# Designing a nanobody against a PTS nitrogen regulatory IIA component

Target, the PTS system nitrogen regulatory IIA component from Bacillaceae: MQDDSFYQIYSNAALSTKNEVYVFLSNVARLEDPLQKEAVVKQLIQREGQGSMLIAEHVVLPHIESNKVGKSQIILIRLLHSIESWDAETKDIRLIIGVLLKENEDVQIKQKIASFMRALADEEYVDRLLTIEEEADFYKQIKR

Starting nanobody, numbered sequentially along the chain: EVQLVESGGGLVQAGGSLRLSCVASGISISSIFLAWYRQPPGNERDWVATILDDVTFYADSVKGRFTVSRDNAKNTLYLQMNSLEPEDTATYYCWDRKSNIWGQGTLVTVSS

A model of the two together, with the target as the first chain:
């Protein structure tokens, strides 16, 4: 089952820092109140302070569960140029997988998220997300 | 060096319960993406459950019967398995996405 509003996919994005990524995520997210973008950025920063967002070489997974999120979404950003220094210990980031979760989310939506999380366990799948050149093919990998 | 060690497996009758533990050692725990997998005899490894911080996800085959939880102070991931069925017979593995490290597994055998 496909729901285009569930995934947002950006290839060749020109973002150069972690803060630019978090601002971008807050701008494209479906928030309960669009005026709460800065609060969402603060939530992402606070969440990262609890532990690393790195899930694979070159891949970070910024995530929150928040009452400011109006609709749960997975936001994939493949960077045009890698972020050489995400933070002091995290280098050469090429793919950002933003996971913004609505509090008390519907079970059907949580199952879609679970299916995507299961796919991320496959190293070949993650390698394909990092290396597929054609945007249409990139989109197909995520929708599968 | 990082190690994941599963324990708590064993032989149990259908309808019974087991609690599996996965203890991380050799690190300070910072993992955000942990999972349980299982490999039935002669089959490929199947996903069972994932915990992303405090949010849990389950395979349809175990939803309502299995519960994953974590105790970060003890560097331990748990899998509570209730209402076990013979089809749950497998070697159960914990997995940390960040390090891509698997445990050695713990065997669960559910007899009819």
């Amino acid at each position: 089952m496909q729901d285009d509003s569930f995934y947002q996919i950006y290839s060749n994005a020109a973002l150069s820092t972690k803060n630019e990524v978090y601002v971008f995520l807050s701008n494209v997210a479906r928030l309960e109140d669009p005026l709460q973008k800065e609060a969402v950025v603060k939530q992402l920063i606070q969440r990262e302070g609890q532990g690393s967002m790195l899930i694979a070489e070159h891949v970070v997974l910024p995530h929150i569960e928040s009452n400011k999120v109006g609709k749960s979404q997975i936001i994939l950003i493949r960077l045009l140029h890698s972020i050489e220094s995400w933070d002091a210990e995290t280098k050469d980031i090429r793919l950002i997988i933003g996971v913004l979760l609505k509090e008390n989310e519907d079970v059907q939506i949580k199952q879609k998220i679970a299916s995507f999380m299961r796919a991320l366990a496959d190293e070949e799948y993650v390698d394909r997300l990092l290396t597929i050149e054609e945007e249409a093919d990139f989109y197909k990998q995520i929708k599968r | 060096e990082v190690q994941l060690v599963e324990s708590g497996g064993g032989l149990v009758q259908a309808g019974g319960s087991l609690r599996l533990s996965c203890v991380a050692s050799g690190i300070s725990i910072s993992s955000i993406f942990l999972a349980w997998y299982r490999q039935p005899p002669g089959n490929e490894r199947d996903w069972v459950a994932t915990i992303l911080d405090d949010v849990t996800f389950y395979a349809d085959s175990v939803k309502g019967r299995f519960t994953v939880s974590r105790d970060n102070a003890k560097n331990t991931l748990y899998l509570q398995m209730n209402s076990l069925e013979p089809e749950d017979t497998a070697t159960y593995y914990c997995w940390d996405r960040k390090s891509n490290i698997w445990g050695q597994g713990t065997l669960v055998t559910v007899s009819s």

All structures and binding outcomes here are computational predictions, and none has been measured.

## Variant 1: I32Y + L52M

With I32Y in CDR1 and L52M in CDR2, the nanobody is predicted to bind worse than the starting design. Neither docks reliably, so contacts cannot explain the difference. Both mutations are dropped.

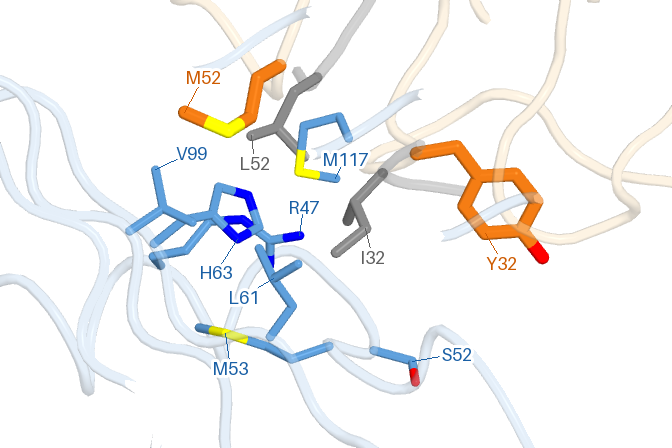
I32Y + L52M near target Arg47, Leu61, His63 and Met117, with old side chains gray, new ones orange and target residues blue. These views use one predicted model apiece and draw its polar contacts as dashes; the discussion ignores those that don't recur across predictions.

## Variant 2: I32T

I32T, a polar replacement in CDR1, is also predicted to bind worse. The binding mode remains too uncertain to suggest why, and the starting design stays.

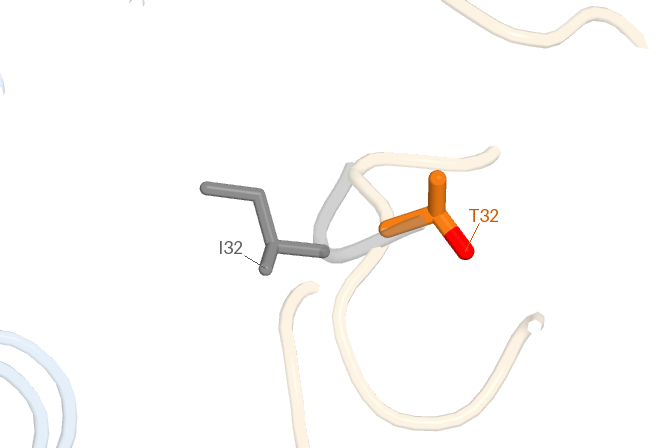
I32T, with the old binder laid onto the new pose and no target residue close enough to draw.

## Variant 3: D53G + K98R

Combining D53G in CDR2 with K98R in CDR3 improves predicted binding, and both are kept. A credible pose emerges, with Gly53 grazing target Arg47 and His63, and Arg98 brushing target Ser52, Leu54 and Ile55. These light contacts do not reveal which mutation helps.

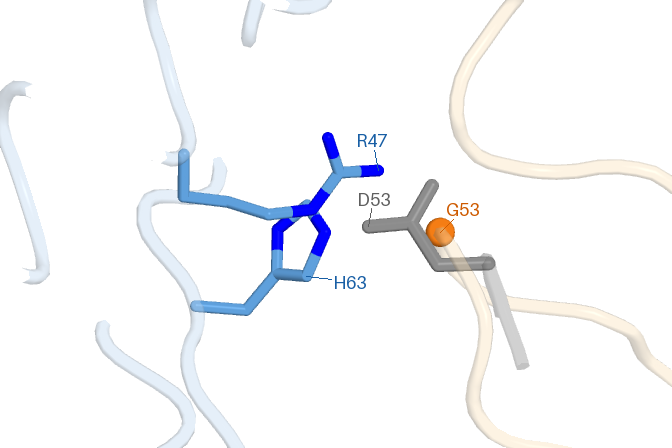
D53G beside target Arg47 and His63.

## Variant 4: F33N

F33N in CDR1 is predicted to bind far worse than the best design so far. Phe33 lies against target Ile55, Met117 and Leu120, whereas the Asn33 variant has no dependable pose. A small polar amide is probably a poor substitute for a ring on this hydrophobic patch, so Phe33 stays.

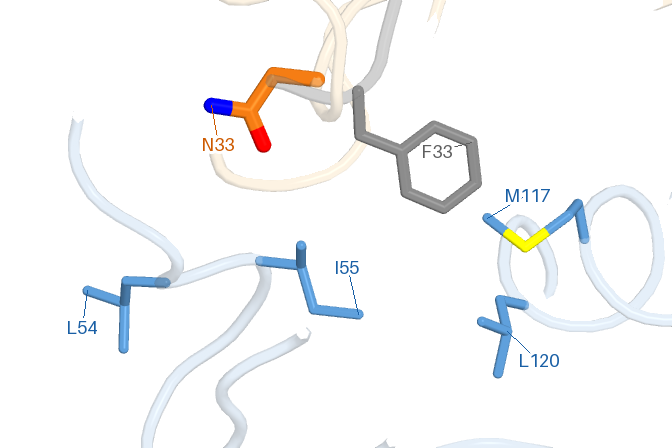
F33N laid onto the earlier pose, with target Leu54, Ile55, Met117 and Leu120.

## Variant 5: L52T

Predicted binding falls sharply with L52T in CDR2. Leu52 touches target Leu61, His63 and Met117, and with threonine the pose becomes uncertain. This design may depend on leucine's longer nonpolar reach, and Leu52 is retained.

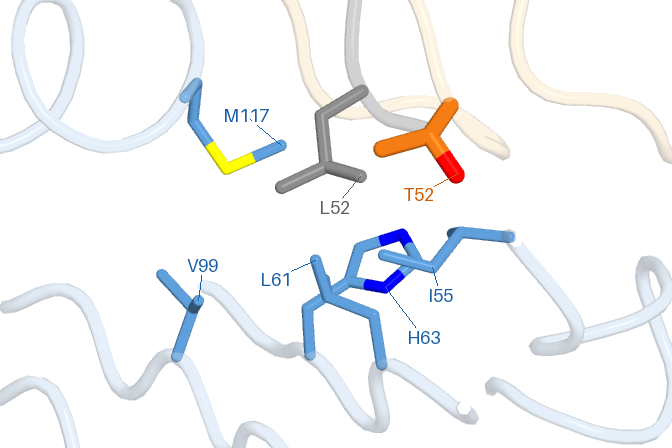
L52T among target Ile55, Leu61, His63 and Met117.

## Variant 6: G53R

The G53R variant is predicted to bind much worse and is discarded. Gly53 sits close to target Arg47 and His63, but arginine leaves no reliable pose. Crowding, or repulsion from the target's own arginine, could be responsible.

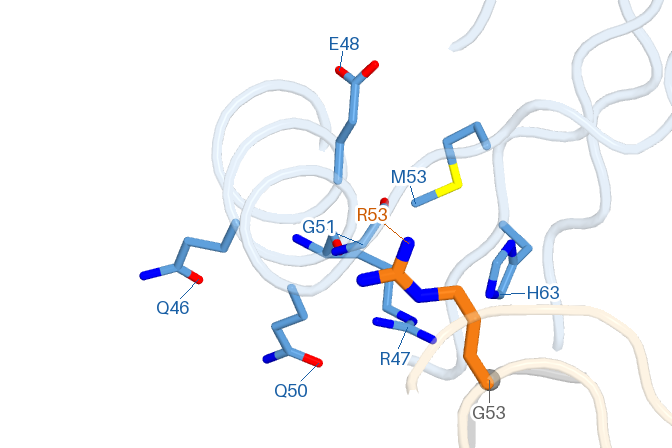
G53R laid onto the earlier pose, with target Arg47, Gln50 and His63.

## Variant 7: S30R + S31G

S30R + S31G in CDR1 is predicted to bind better and becomes the best design so far. Neither serine makes a steady contact. Arg30 now rests against target Gln50 and hydrogen-bonds to its backbone, while the Gly31 backbone bonds to target Arg47. Together they appear to fasten CDR1 to this helix.

Elsewhere, binder Phe57 gains target Met117 as Leu52 loses it, binder Arg97 reaches target Leu120, and binder Ile32 leaves target Met53 and His63.

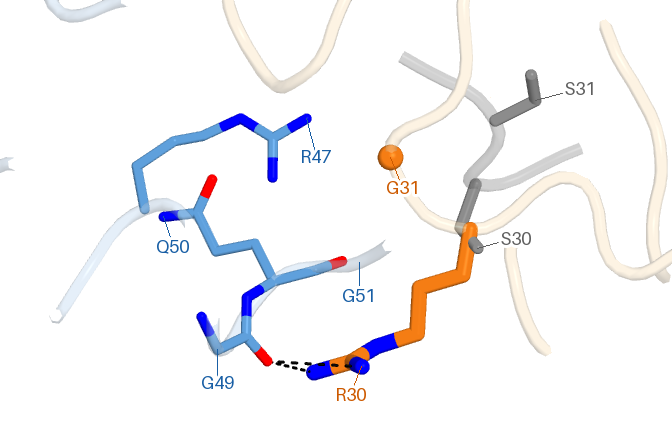
S30R + S31G beside target Arg47, Gly49, Gln50 and Gly51.

## Variant 8: G31L

G31L makes predicted binding far worse. The Gly31 backbone bonds to target Arg47, but with leucine no convincing pose remains. That close approach may need glycine's small size or flexibility, so Gly31 stays.

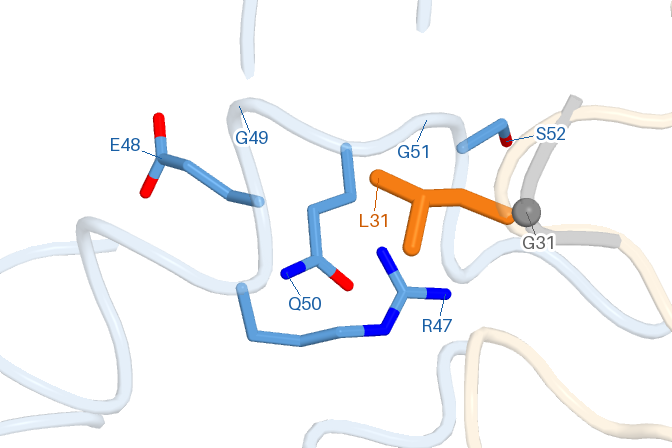
G31L laid onto the earlier pose, with target residues Arg47 through Ser52.

## Variant 9: W95L + R98Y

The CDR3 pair W95L + R98Y is predicted to bind much worse and is dropped. Trp95 covers target Ala121 and Arg98 lies along target Leu54 and Ile55, while the variant fails to dock reliably. Losing either the broad indole or the long, flexible arginine could account for this.

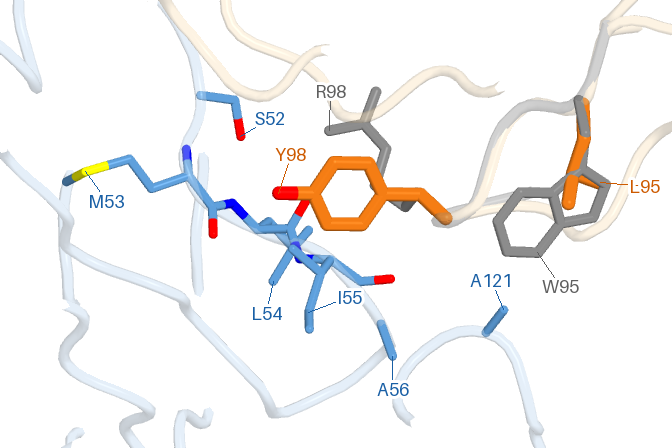
W95L + R98Y laid onto the earlier pose, with target Leu54, Ile55 and Ala121.

## Variant 10: L52T

L52T, now made in the design carrying Arg30 and Gly31, is predicted to bind better and is kept. Leu52 touches target Leu61 and His63 and forms a backbone hydrogen bond to His63. Thr52 gives up Leu61 but retains the His63 contacts and adds a hydrogen bond to it. Binder Phe33 shifts from target Met117 to Leu61, binder Val55 meets target His63, and binder Phe57 reaches target Leu101.

Why does the outcome differ from variant 5? Leu52 no longer touches target Met117, which Phe57 now covers, so shortening it plausibly costs less. A mutation's effect depends on its neighbors.

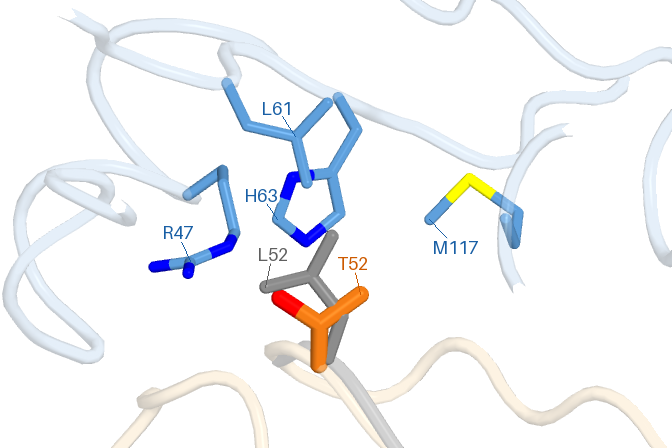
L52T with target Arg47, Leu61, His63 and Met117.

## Variant 11: V55L + N100K

Predicted binding improves with V55L in CDR2 and N100K in CDR3, and both carry forward. Val55 touches target His63, and the longer Leu55 also reaches target Leu101. Lys100 replaces asparagine's hydrogen bond to target Glu123 with a salt bridge, although binder Arg97 loses target Ala121. Added nonpolar contact and charge pairing may each contribute.

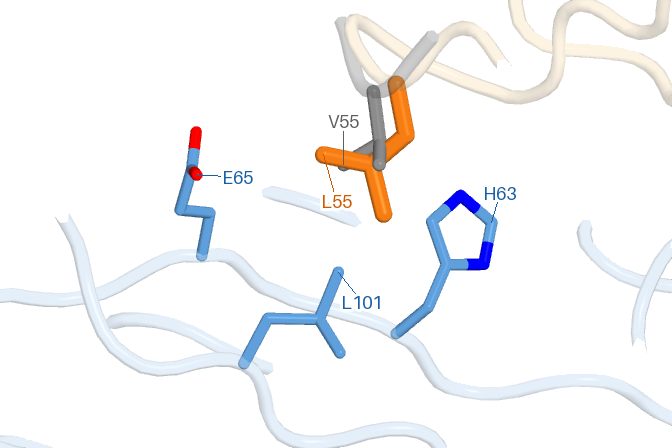
V55L beside target His63, Glu65 and Leu101.

## Variant 12: T52I

T52I leaves predicted binding about the same, so Thr52 stays. Isoleucine loses the hydrogen bonds to target His63 but still touches it, and takes over target Leu61 from binder Phe33. Binder Arg97 trades target Val126 for Ala121. Nonpolar contact seems to compensate for the lost bonds.

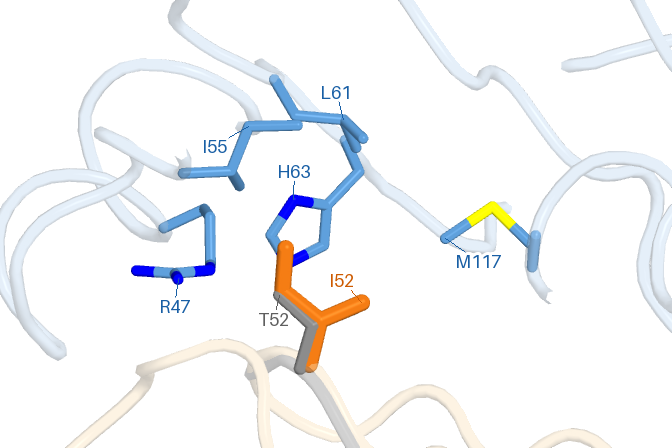
T52I with target Arg47, Ile55, Leu61, His63 and Met117.

## Variant 13: F57D

With F57D in CDR2, the nanobody is predicted to bind far worse. Phe57 nestles among target Leu101, Ile113 and Met117, whereas Asp57 touches only Ala114. The pose shifts, breaking the bond from binder Arg30 to the target Gly49 backbone and the backbone bond from Thr52 to target His63. A short, charged side chain likely cannot fill this hydrophobic site, and Phe57 is retained.

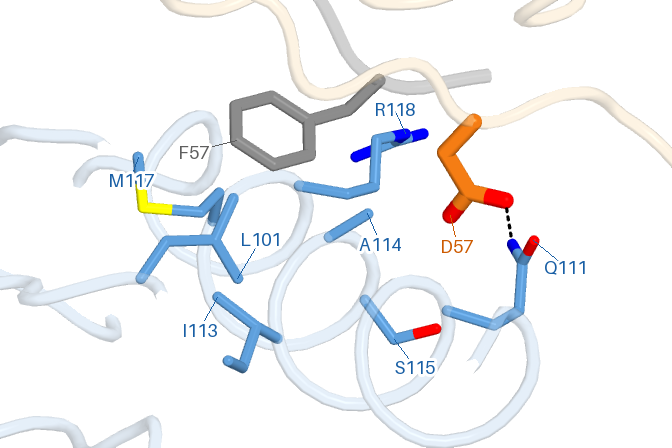
F57D among target Leu101, Ile113, Ala114 and Met117.

## Variant 14: T52L + R97H

T52L + R97H is predicted to bind much worse and is not kept. Leu52 loses threonine's hydrogen bonds to target His63, while touching His63 and Met117. In CDR3, Arg97 contacts target Ile55 and Val126 and bonds to the Leu120 backbone. The shorter His97 bonds to the Ile55 backbone instead and touches Ile55, Leu120 and Ala121. Binder Phe33 loses target Leu61 and Leu120.

Variant 10 already favors threonine over leucine in a similar design, so histidine cannot be assigned the whole loss.

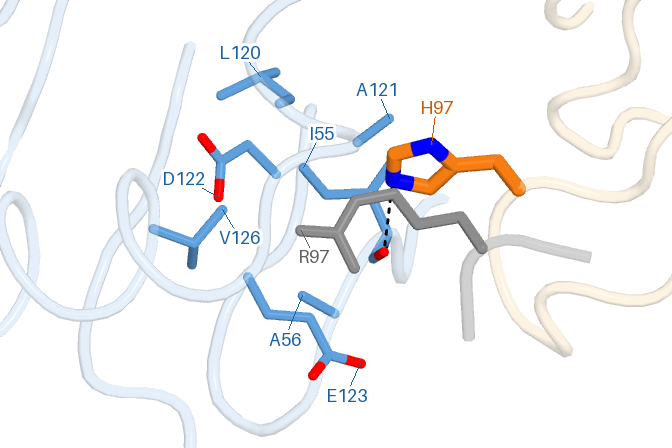
R97H with target Ile55, Leu120, Ala121 and Val126.

## Variant 15: S99N

S99N in CDR3 is predicted to bind better and is adopted. Neither serine nor asparagine touches the target steadily, so the benefit may come through loop shape. Binder Trp95 exchanges packing against target Ala121 for a hydrogen bond to its backbone. Binder Arg97 leaves target Ile55, meets Ala121 and bonds to the Glu123 backbone.

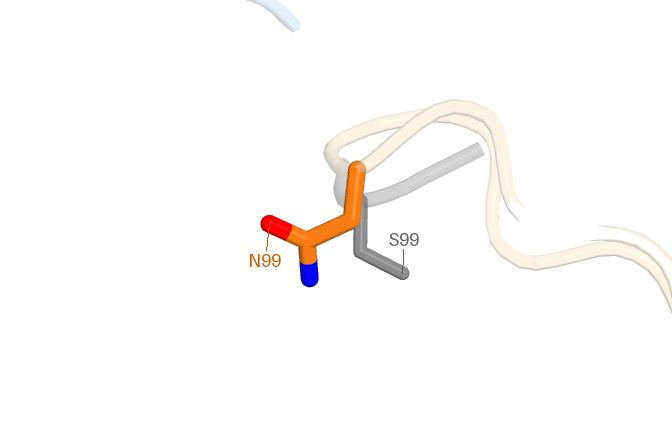
S99N, with no target residue close enough to draw.

## Variant 16: R30P + L55Y

R30P + L55Y is predicted to bind far worse, and both are dropped. Arg30 bonds to the backbone of target Gly49 and Gln50, and Leu55 leans against target His63, but the variant has no trustworthy pose. Proline cannot donate hydrogen bonds and tyrosine may be too bulky; their effects cannot be separated.

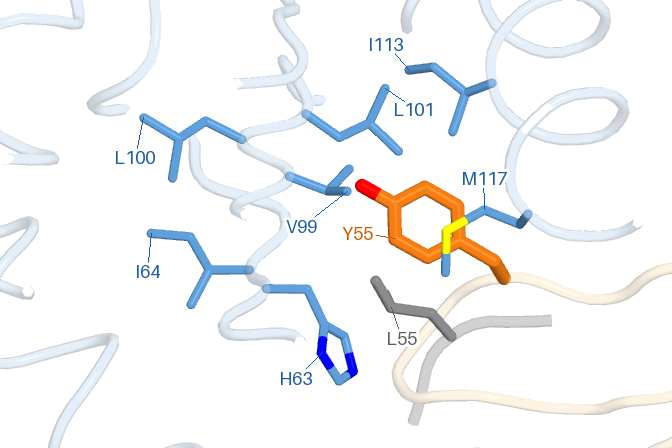
L55Y laid onto the earlier pose, with target His63, Ile64, Leu101 and Met117.

## The best design and what the target favors

Variant 15 is the best overall, carrying S30R + S31G + L52T + D53G + V55L + K98R + S99N + N100K. It has a confidently modelled interface and is predicted to bind far better than the starting design.

Final sequence: EVQLVESGGGLVQAGGSLRLSCVASGISIRGIFLAWYRQPPGNERDWVATITGDLTFYADSVKGRFTVSRDNAKNTLYLQMNSLEPEDTATYYCWDRRNKIWGQGTLVTVSS

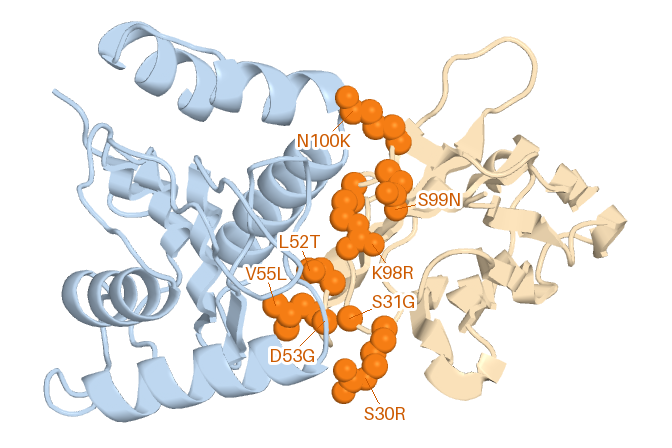
The final complex, with the target pale blue, the binder pale orange and side chains that differ from the start as orange spheres.

The predictions favor aromatic residues over the target's hydrophobic surface. Binder Phe33 covers target Ile55, Leu61, Leu120 and Ala121, while binder Phe57 covers target Leu101, Ile113 and Met117. Framework Tyr37 and Trp47 extend this contact to target Ala121 and to Ala114 and Arg118, respectively.

Near target Arg47, Gln50 and His63, the models favor glycine at binder positions 31 and 53, accompanied by the hydrogen-bonding Arg30 and by Leu55. Once those glycines and Arg30 are present, position 52 suits the β-branched threonine or isoleucine.

In CDR3, the favored design keeps Trp95 beside target Ala121, Arg98 along the Ser52 to Ile55 loop, and Asn99 out of steady contact. Positive charge appears to suit the target's acidic Glu123 and Asp127, with binder Arg97 and Lys100 both forming salt bridges to Asp127 in the final model, though neither is tested alone.

The predictions argue most clearly against small polar or charged replacements for binder Phe33 and Phe57, and against bulky side chains at binder positions 31 and 53.